Designing a minibinder for an integron-associated effector binding protein

The site on this integron-associated effector binding protein, from the Terrabacteria group, poses a mixed chemical problem. Its strands and loops set aromatic side chains among lysines and acidic residues, so a binder has to cover greasy surface while accommodating charges of both signs.

Target sequence: MEFKINPYIGAGRVLLGMTPNEVQEALGAYPKKKFRKFKDDDFETDSYEWCYVYYKEPGICEAIEFHAPSSVTFNEQNLLGRPYAEVRDILKQYDDTLQFEESGLTSIRFGFGLYAPFAGDEPSEPVEGVIVFEKGYYD

Starting binder, an 89-residue helical miniprotein: MSAVERLKELLEEALEAQVNGEPSPAFPLLEYARRLVKEAASDPELKELFVEYFREKASDPKLFRTVRAIVKELASLDPSFSDFLEVVE

Here is the predicted structure of the unmutated complex.
Amino acid sequence: MEFKINPYIGAGRVLLGMTPNEVQEALGAYPKKKFRKFKDDDFETDSYEWCYVYYKEPGICEAIEFHAPSSVTFNEQNLLGRPYAEVRDILKQYDDTLQFEESGLTSIRFGFGLYAPFAGDEPSEPVEGVIVFEKGYYD
Amino acid sequence: MSAVERLKELLEEALEAQVNGEPSPAFPLLEYARRLVKEAASDPELKELFVEYFREKASDPKLFRTVRAIVKELASLDPSFSDFLEVVE
């Protein structure tokens, strides 16, 4: 299943602002399990084959974290499993405001971030996660 | 519940996922690292507890990558956490 990032709207069939039932219908699957990020959260996180889906009040998707084995793309570029440095250099061509961190980068302009645990000192190691998030998620 | 307690609960969930060969939810863990800096930067007793916690978890090869990511994030956000880098060397 391919998840094309549409900045601040969603990725593939899964859209920010969807309820858990709408996400289930869009993915054609039930979550494998559910868990709470915080013990006192009102909303559980859904774990799917391709991603984690995070929800906020009143029960709508605020962010989606993609992991292997999923195909997530931005501007026709696969993001997961490629060397972080390669993806980083491509993204620099589209966004001169990227925020760089020890474990990846964040594009506030396009509403997604990369997780690469070796980004800071082994940038040839692969991108392991991609988060697509709603406007204001990191405010 | 404190950010410290929530981070421990999420790490325990990541532990279970790693044992079962499932990916860990990486972005929430990095978010909790930022909260840990906010809560513990001026609390040396709390920092000591988390150094020991991360040292124990980093000794398990299945958890090393996750602990490394958290510890490097902590050290990059606040120099007072740079001692945590010894945990993953």

All structures and binding outcomes here are computer predictions, not measurements. Each mutant is built on the best design so far, the incumbent, and compared with it.

1. Predicted binding verdict, R65Y in the binder: worsened. Arg65, on helix 4, lies against the target's Phe118 and forms a salt bridge with its Glu128. Tyrosine cannot supply that positive charge, which may matter, but the mutant has no reliable modelled placement from which to read new contacts.

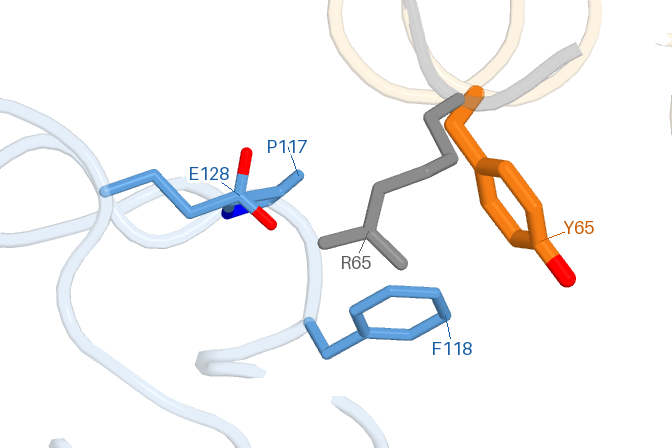
R65Y near the target's Pro117, Phe118 and Glu128, with the old side chain gray, the new one orange and target residues blue. Only one of the repeated predictions is pictured each time, with dashes for its possible hydrogen bonds; the text counts only contacts that most of the models share.

2. Once S24W is in the sequence, affinity is expected to be about the same. Ser24, in the loop before helix 2, only grazes the target's Tyr52 and Glu65. Trp24 makes a backbone hydrogen bond to Tyr52, but its large ring finds no steady packing, and the edit is dropped.

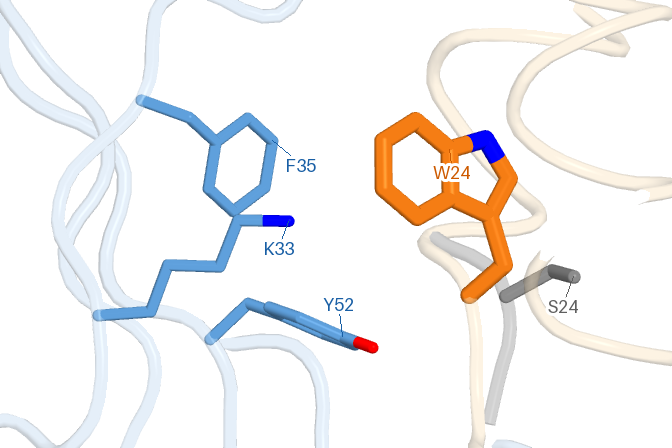
S24W beside the target's Lys33, Phe35 and Tyr52.

3. With S24I+E48R+T66H, the binder is predicted to hold the target more firmly. Ile24 is as peripheral as the serine was, and position 48 on helix 3 stays out of contact. On helix 4, Thr66 had no steady partner, whereas His66 both hydrogen-bonds to and rests against the target's Tyr115, as a polar ring can. The binder's Arg65 also picks up the target's Pro117. Histidine is the likeliest contributor, though it is not tested alone. All three edits enter the incumbent.

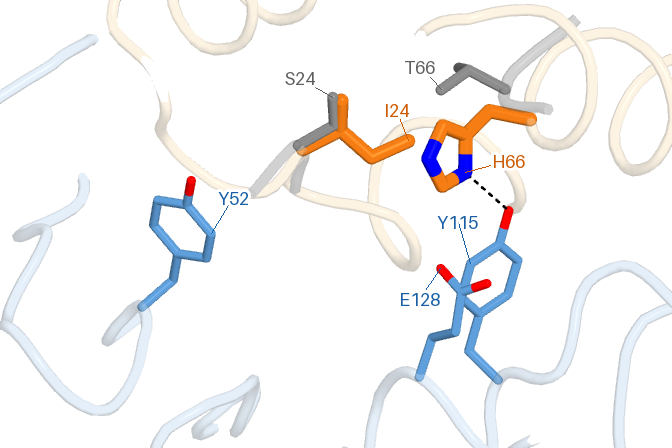
S24I and T66H with the target's Tyr52, Tyr115 and Glu128.

4. For R6E+L10Y+S76T, the computed verdict is weaker binding. On helix 1, Arg6 leans on the target's Phe38, and Leu10 on its Lys37 and Phe38. Glu6 shifts to the target's Lys39, Tyr10 loses steady contact, and Thr76 stays marginal. Two salt bridges appear elsewhere, but the binder's Phe27 loses part of its packing. Lost nonpolar contact may outweigh the new charge pairs.

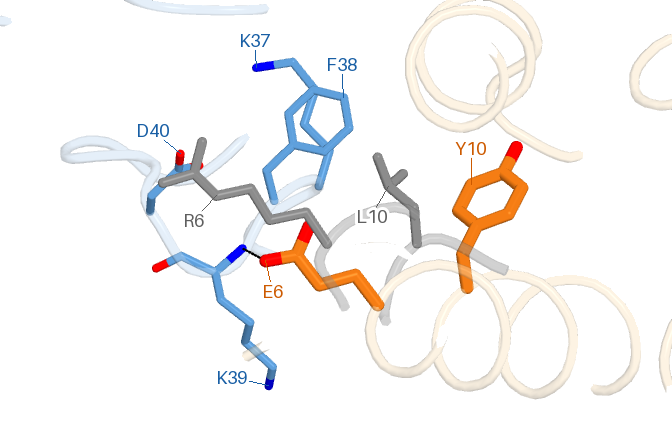
L10Y and R6E by the target's Lys37, Phe38, Lys39 and Asp40.

5. Once R34H is in place, predicted affinity is essentially unchanged. Arg34, on helix 2, only brushes the target's Glu101 in this incumbent, and His34 has no steady partner. There seems little to lose here, and arginine stays.

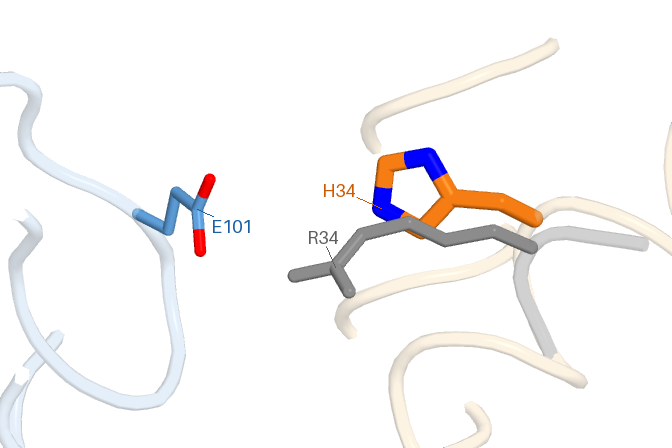
R34H near the target's Glu101.

6. With R6Q+F27M+A69P, the modelled binder holds the target less firmly. Phe27, near the start of helix 2, nestles among the target's Glu65, Gly113, Leu114, Tyr115, Gly129, Val130 and Ile131. Met27 keeps the backbone hydrogen bond to Glu65 but packs only against Ile131. Gln6 trades the target's Phe38 for Lys39. Pro69 still meets the target's Pro117, yet proline may distort helix 4, where His66 loses its contacts. Any of the three could contribute.

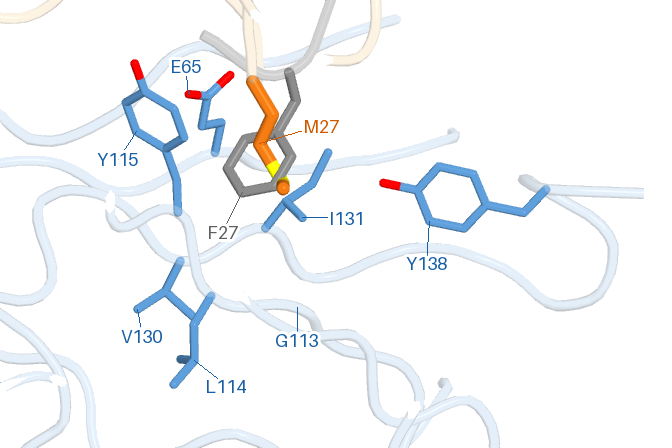
F27M among the target's Glu65, Gly113, Leu114, Tyr115, Val130, Ile131 and Tyr138.

7. Predicted binding verdict for E13N: improved. Glu13, on helix 1, merely skims the target's Lys33, Phe35 and Arg36. Asn13 settles against Phe35 and hydrogen-bonds to the backbone of the target's Arg36 and Lys37. A short amide can both donate and accept hydrogen bonds, which probably suits this exposed backbone better than a carboxylate. The edit joins the incumbent.

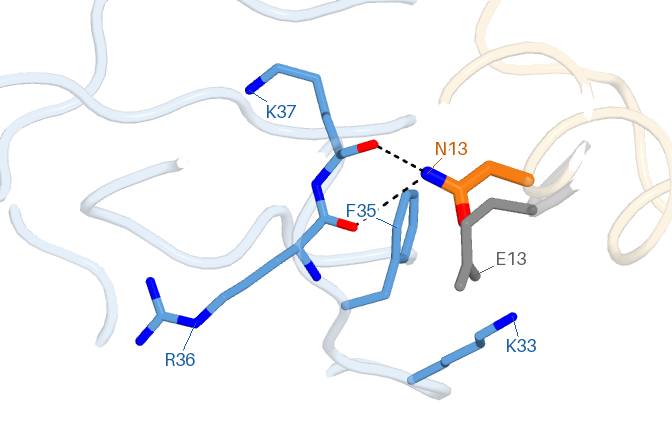
E13N with the target's Lys33, Phe35, Arg36 and Lys37.

8. Once K72V is introduced, affinity is expected to be lower. Lys72, on helix 4, forms salt bridges with the target's Glu102 and Asp121. Valine still touches Glu102 but makes neither bridge, suggesting that this acidic patch needs reach and positive charge.

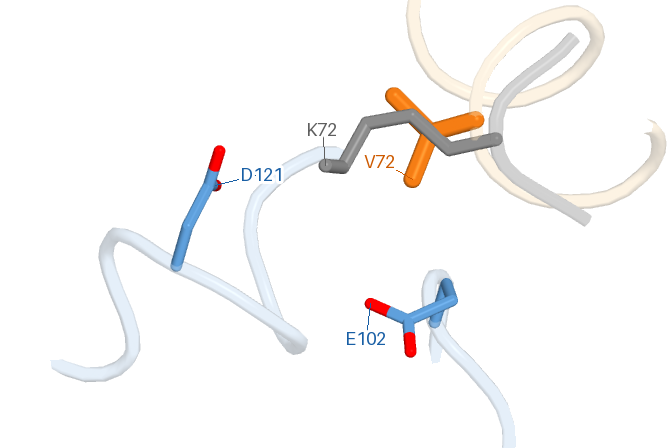
K72V near the target's Glu102 and Asp121.

9. With M1H+L10Q+H66M, the predicted hold is far weaker. His1 gives up the contact Met1 made with the target's Asp40. Gln10 stays on the target's Phe38 but swaps packing against Lys37 for a hydrogen bond to its backbone. Met66 still lies on the target's Tyr115, without histidine's hydrogen bond. Three contacts change together, so the loss cannot be assigned to one.

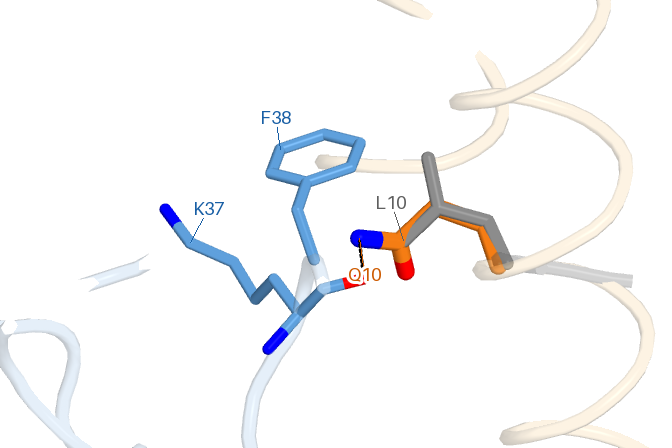
L10Q beside the target's Lys37 and Phe38.

10. Computed binding verdict, P28Q in the binder: worsened. Pro28, in the first turn of helix 2, sits against the target's Lys37 and Tyr54. Glutamine keeps both contacts and adds a hydrogen bond to the target's Tyr137, although the binder's Glu73 loses one. The local contacts do not explain the decline; proline's rigidity may help shape this turn.

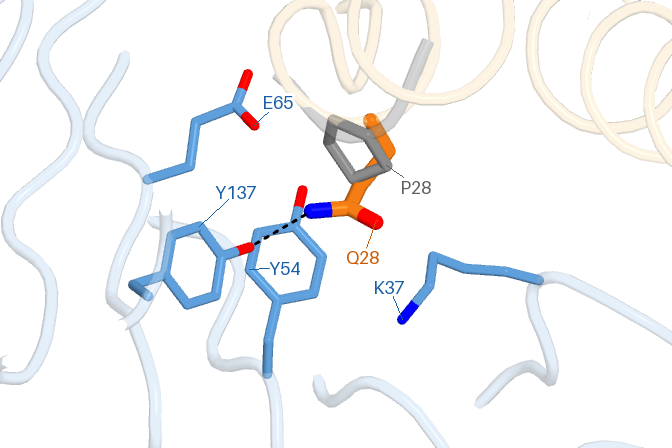
P28Q with the target's Lys37, Tyr54, Glu65 and Tyr137.

11. Once P28K is in the sequence, predicted affinity is much lower. Lysine reaches the same target residues as glutamine, but brings a positive charge close to the target's Lys37. Repulsion plausibly adds to the cost of losing proline.

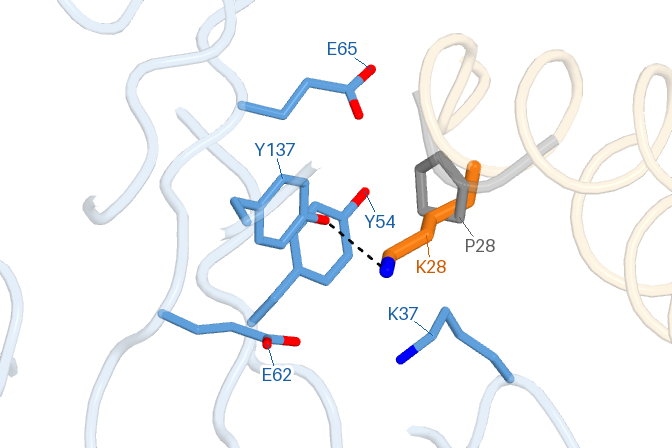
P28K with the target's Lys37, Tyr54, Glu62, Glu65 and Tyr137.

12. With L10H+P25V+R34H, the binder is expected to grip far less firmly. His10 keeps the target's Phe38 but loses Lys37. In the loop, Pro25 touches only the target's Tyr52, while Val25 adds Phe35, Lys37 and Tyr54. His34 forfeits the salt bridge that Arg34 makes with the target's Glu101 in this incumbent, and the binder's Arg6 and Glu9 slip off Phe38. R34H alone was neutral earlier, which tentatively points to the other two edits.

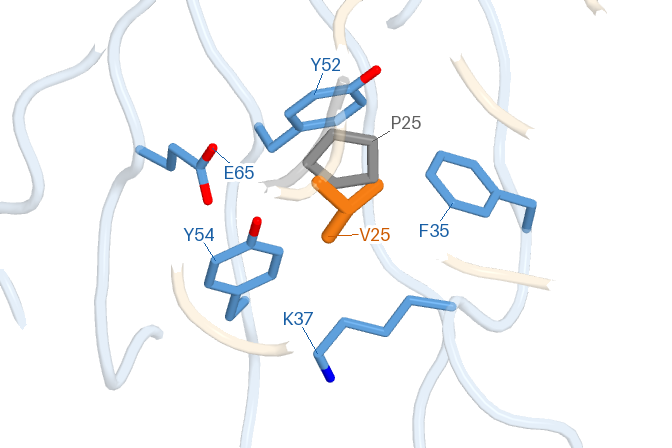
P25V among the target's Phe35, Lys37, Tyr52, Tyr54 and Glu65.

13. For E22P, the predicted verdict is much weaker binding. The loop residue Glu22 forms a salt bridge with the target's Lys32, whereas proline only grazes the target's Ser47, Tyr52 and His67. The bridge from the binder's Arg6 to the target's Asp40 goes too. Both lost charge and a constrained loop are plausible causes.

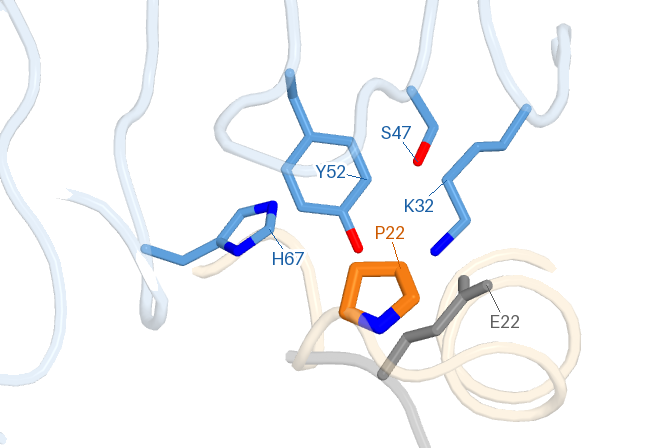
E22P near the target's Lys32, Ser47, Tyr52 and His67.

14. Once P28V is made, modelled affinity is lower. Valine preserves the packing on the target's Lys37 and Tyr54, but the binder's Met1, Arg6 and Asn13 each lose a contact. Since polar, charged and nonpolar replacements all fare worse, proline's ring and backbone geometry seem to be what counts.

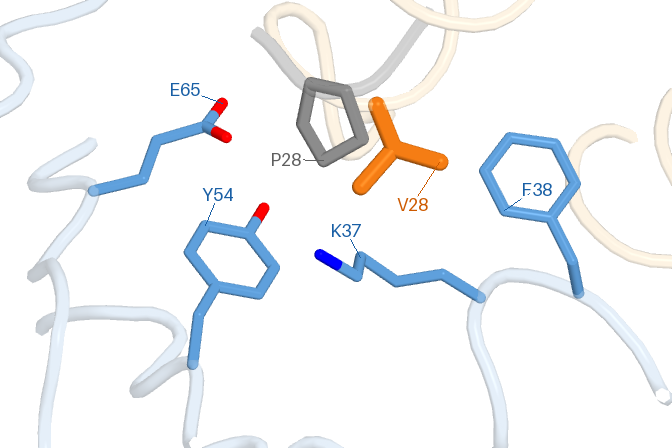
P28V with the target's Lys37, Phe38, Tyr54 and Glu65.

15. With L30M, the binder is predicted to hold on more firmly. Leucine and methionine at this helix 2 position both rest on the target's Tyr115. The binder's Lys72 gains packing against the target's Asp121, while Arg34 loses its salt bridge. These contacts do not clearly explain the gain, though flexible methionine may fit the ring better. The edit is carried forward.

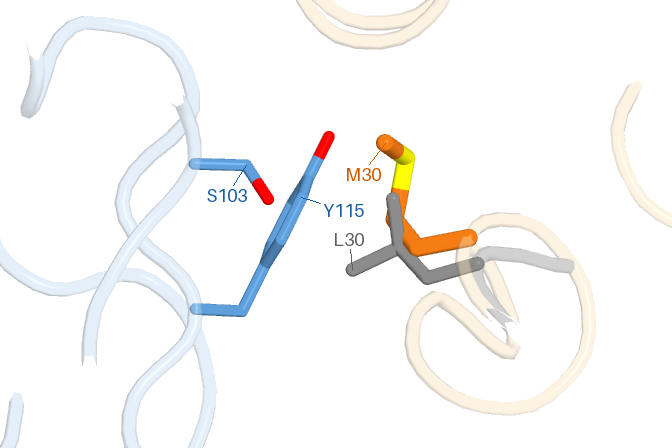
L30M beside the target's Ser103 and Tyr115.

16. Predicted binding verdict, F27V in the binder: greatly worsened. Val27 keeps its contacts with the target's Glu65 and Ile131, including the backbone hydrogen bond, but loses Gly113, Leu114, Tyr115, Gly129 and Val130. Valine is apparently too small for the space the ring fills, consistent with the reduced packing of methionine there.

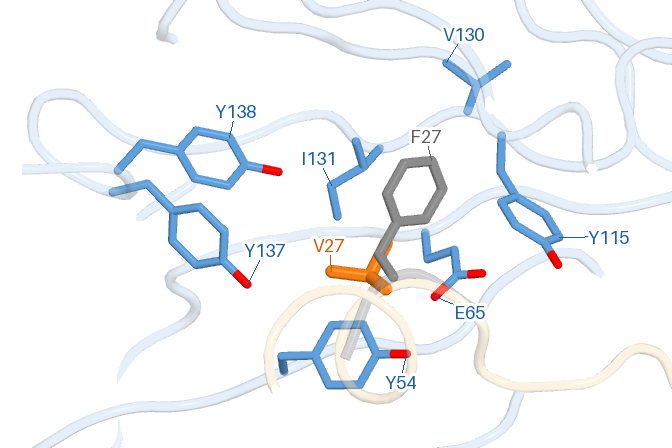
F27V among the target's Tyr54, Glu65, Tyr115, Val130, Ile131, Tyr137 and Tyr138.

The best design carries E13N+S24I+L30M+E48R+T66H. It is predicted to bind far better than the starting binder, with a confidently modelled interface.

Final sequence: MSAVERLKELLENALEAQVNGEPIPAFPLMEYARRLVKEAASDPELKRLFVEYFREKASDPKLFRHVRAIVKELASLDPSFSDFLEVVE

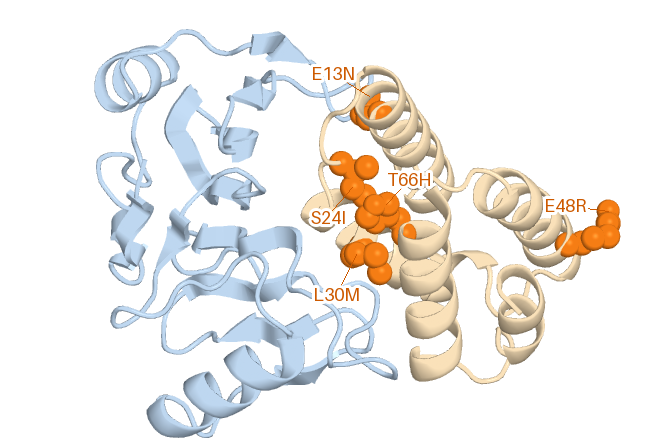
The final complex, with the target pale blue, the binder pale orange and the side chains that differ from the start as orange spheres.

For this target, the predictions favor a binder centred on Phe27, with its ring filling the hollow by the target's Tyr115 and Ile131, and proline beside it at position 28. They favor methionine at 30 against Tyr115 and asparagine at 13 along the backbone of the target's Lys37. His66 and Leu10 also look worth keeping, although both are changed only alongside other edits. Around this centre, the favored charges are complementary: binder Glu22 for the target's Lys32, Arg65 for Glu128, and Lys72 for the Glu102 and Asp121 patch. Positions 24 and 34 appear more tolerant. The predictions argue against shrinking Phe27, replacing Pro28 (especially with a positive charge next to the target's Lys37), and removing those three charges.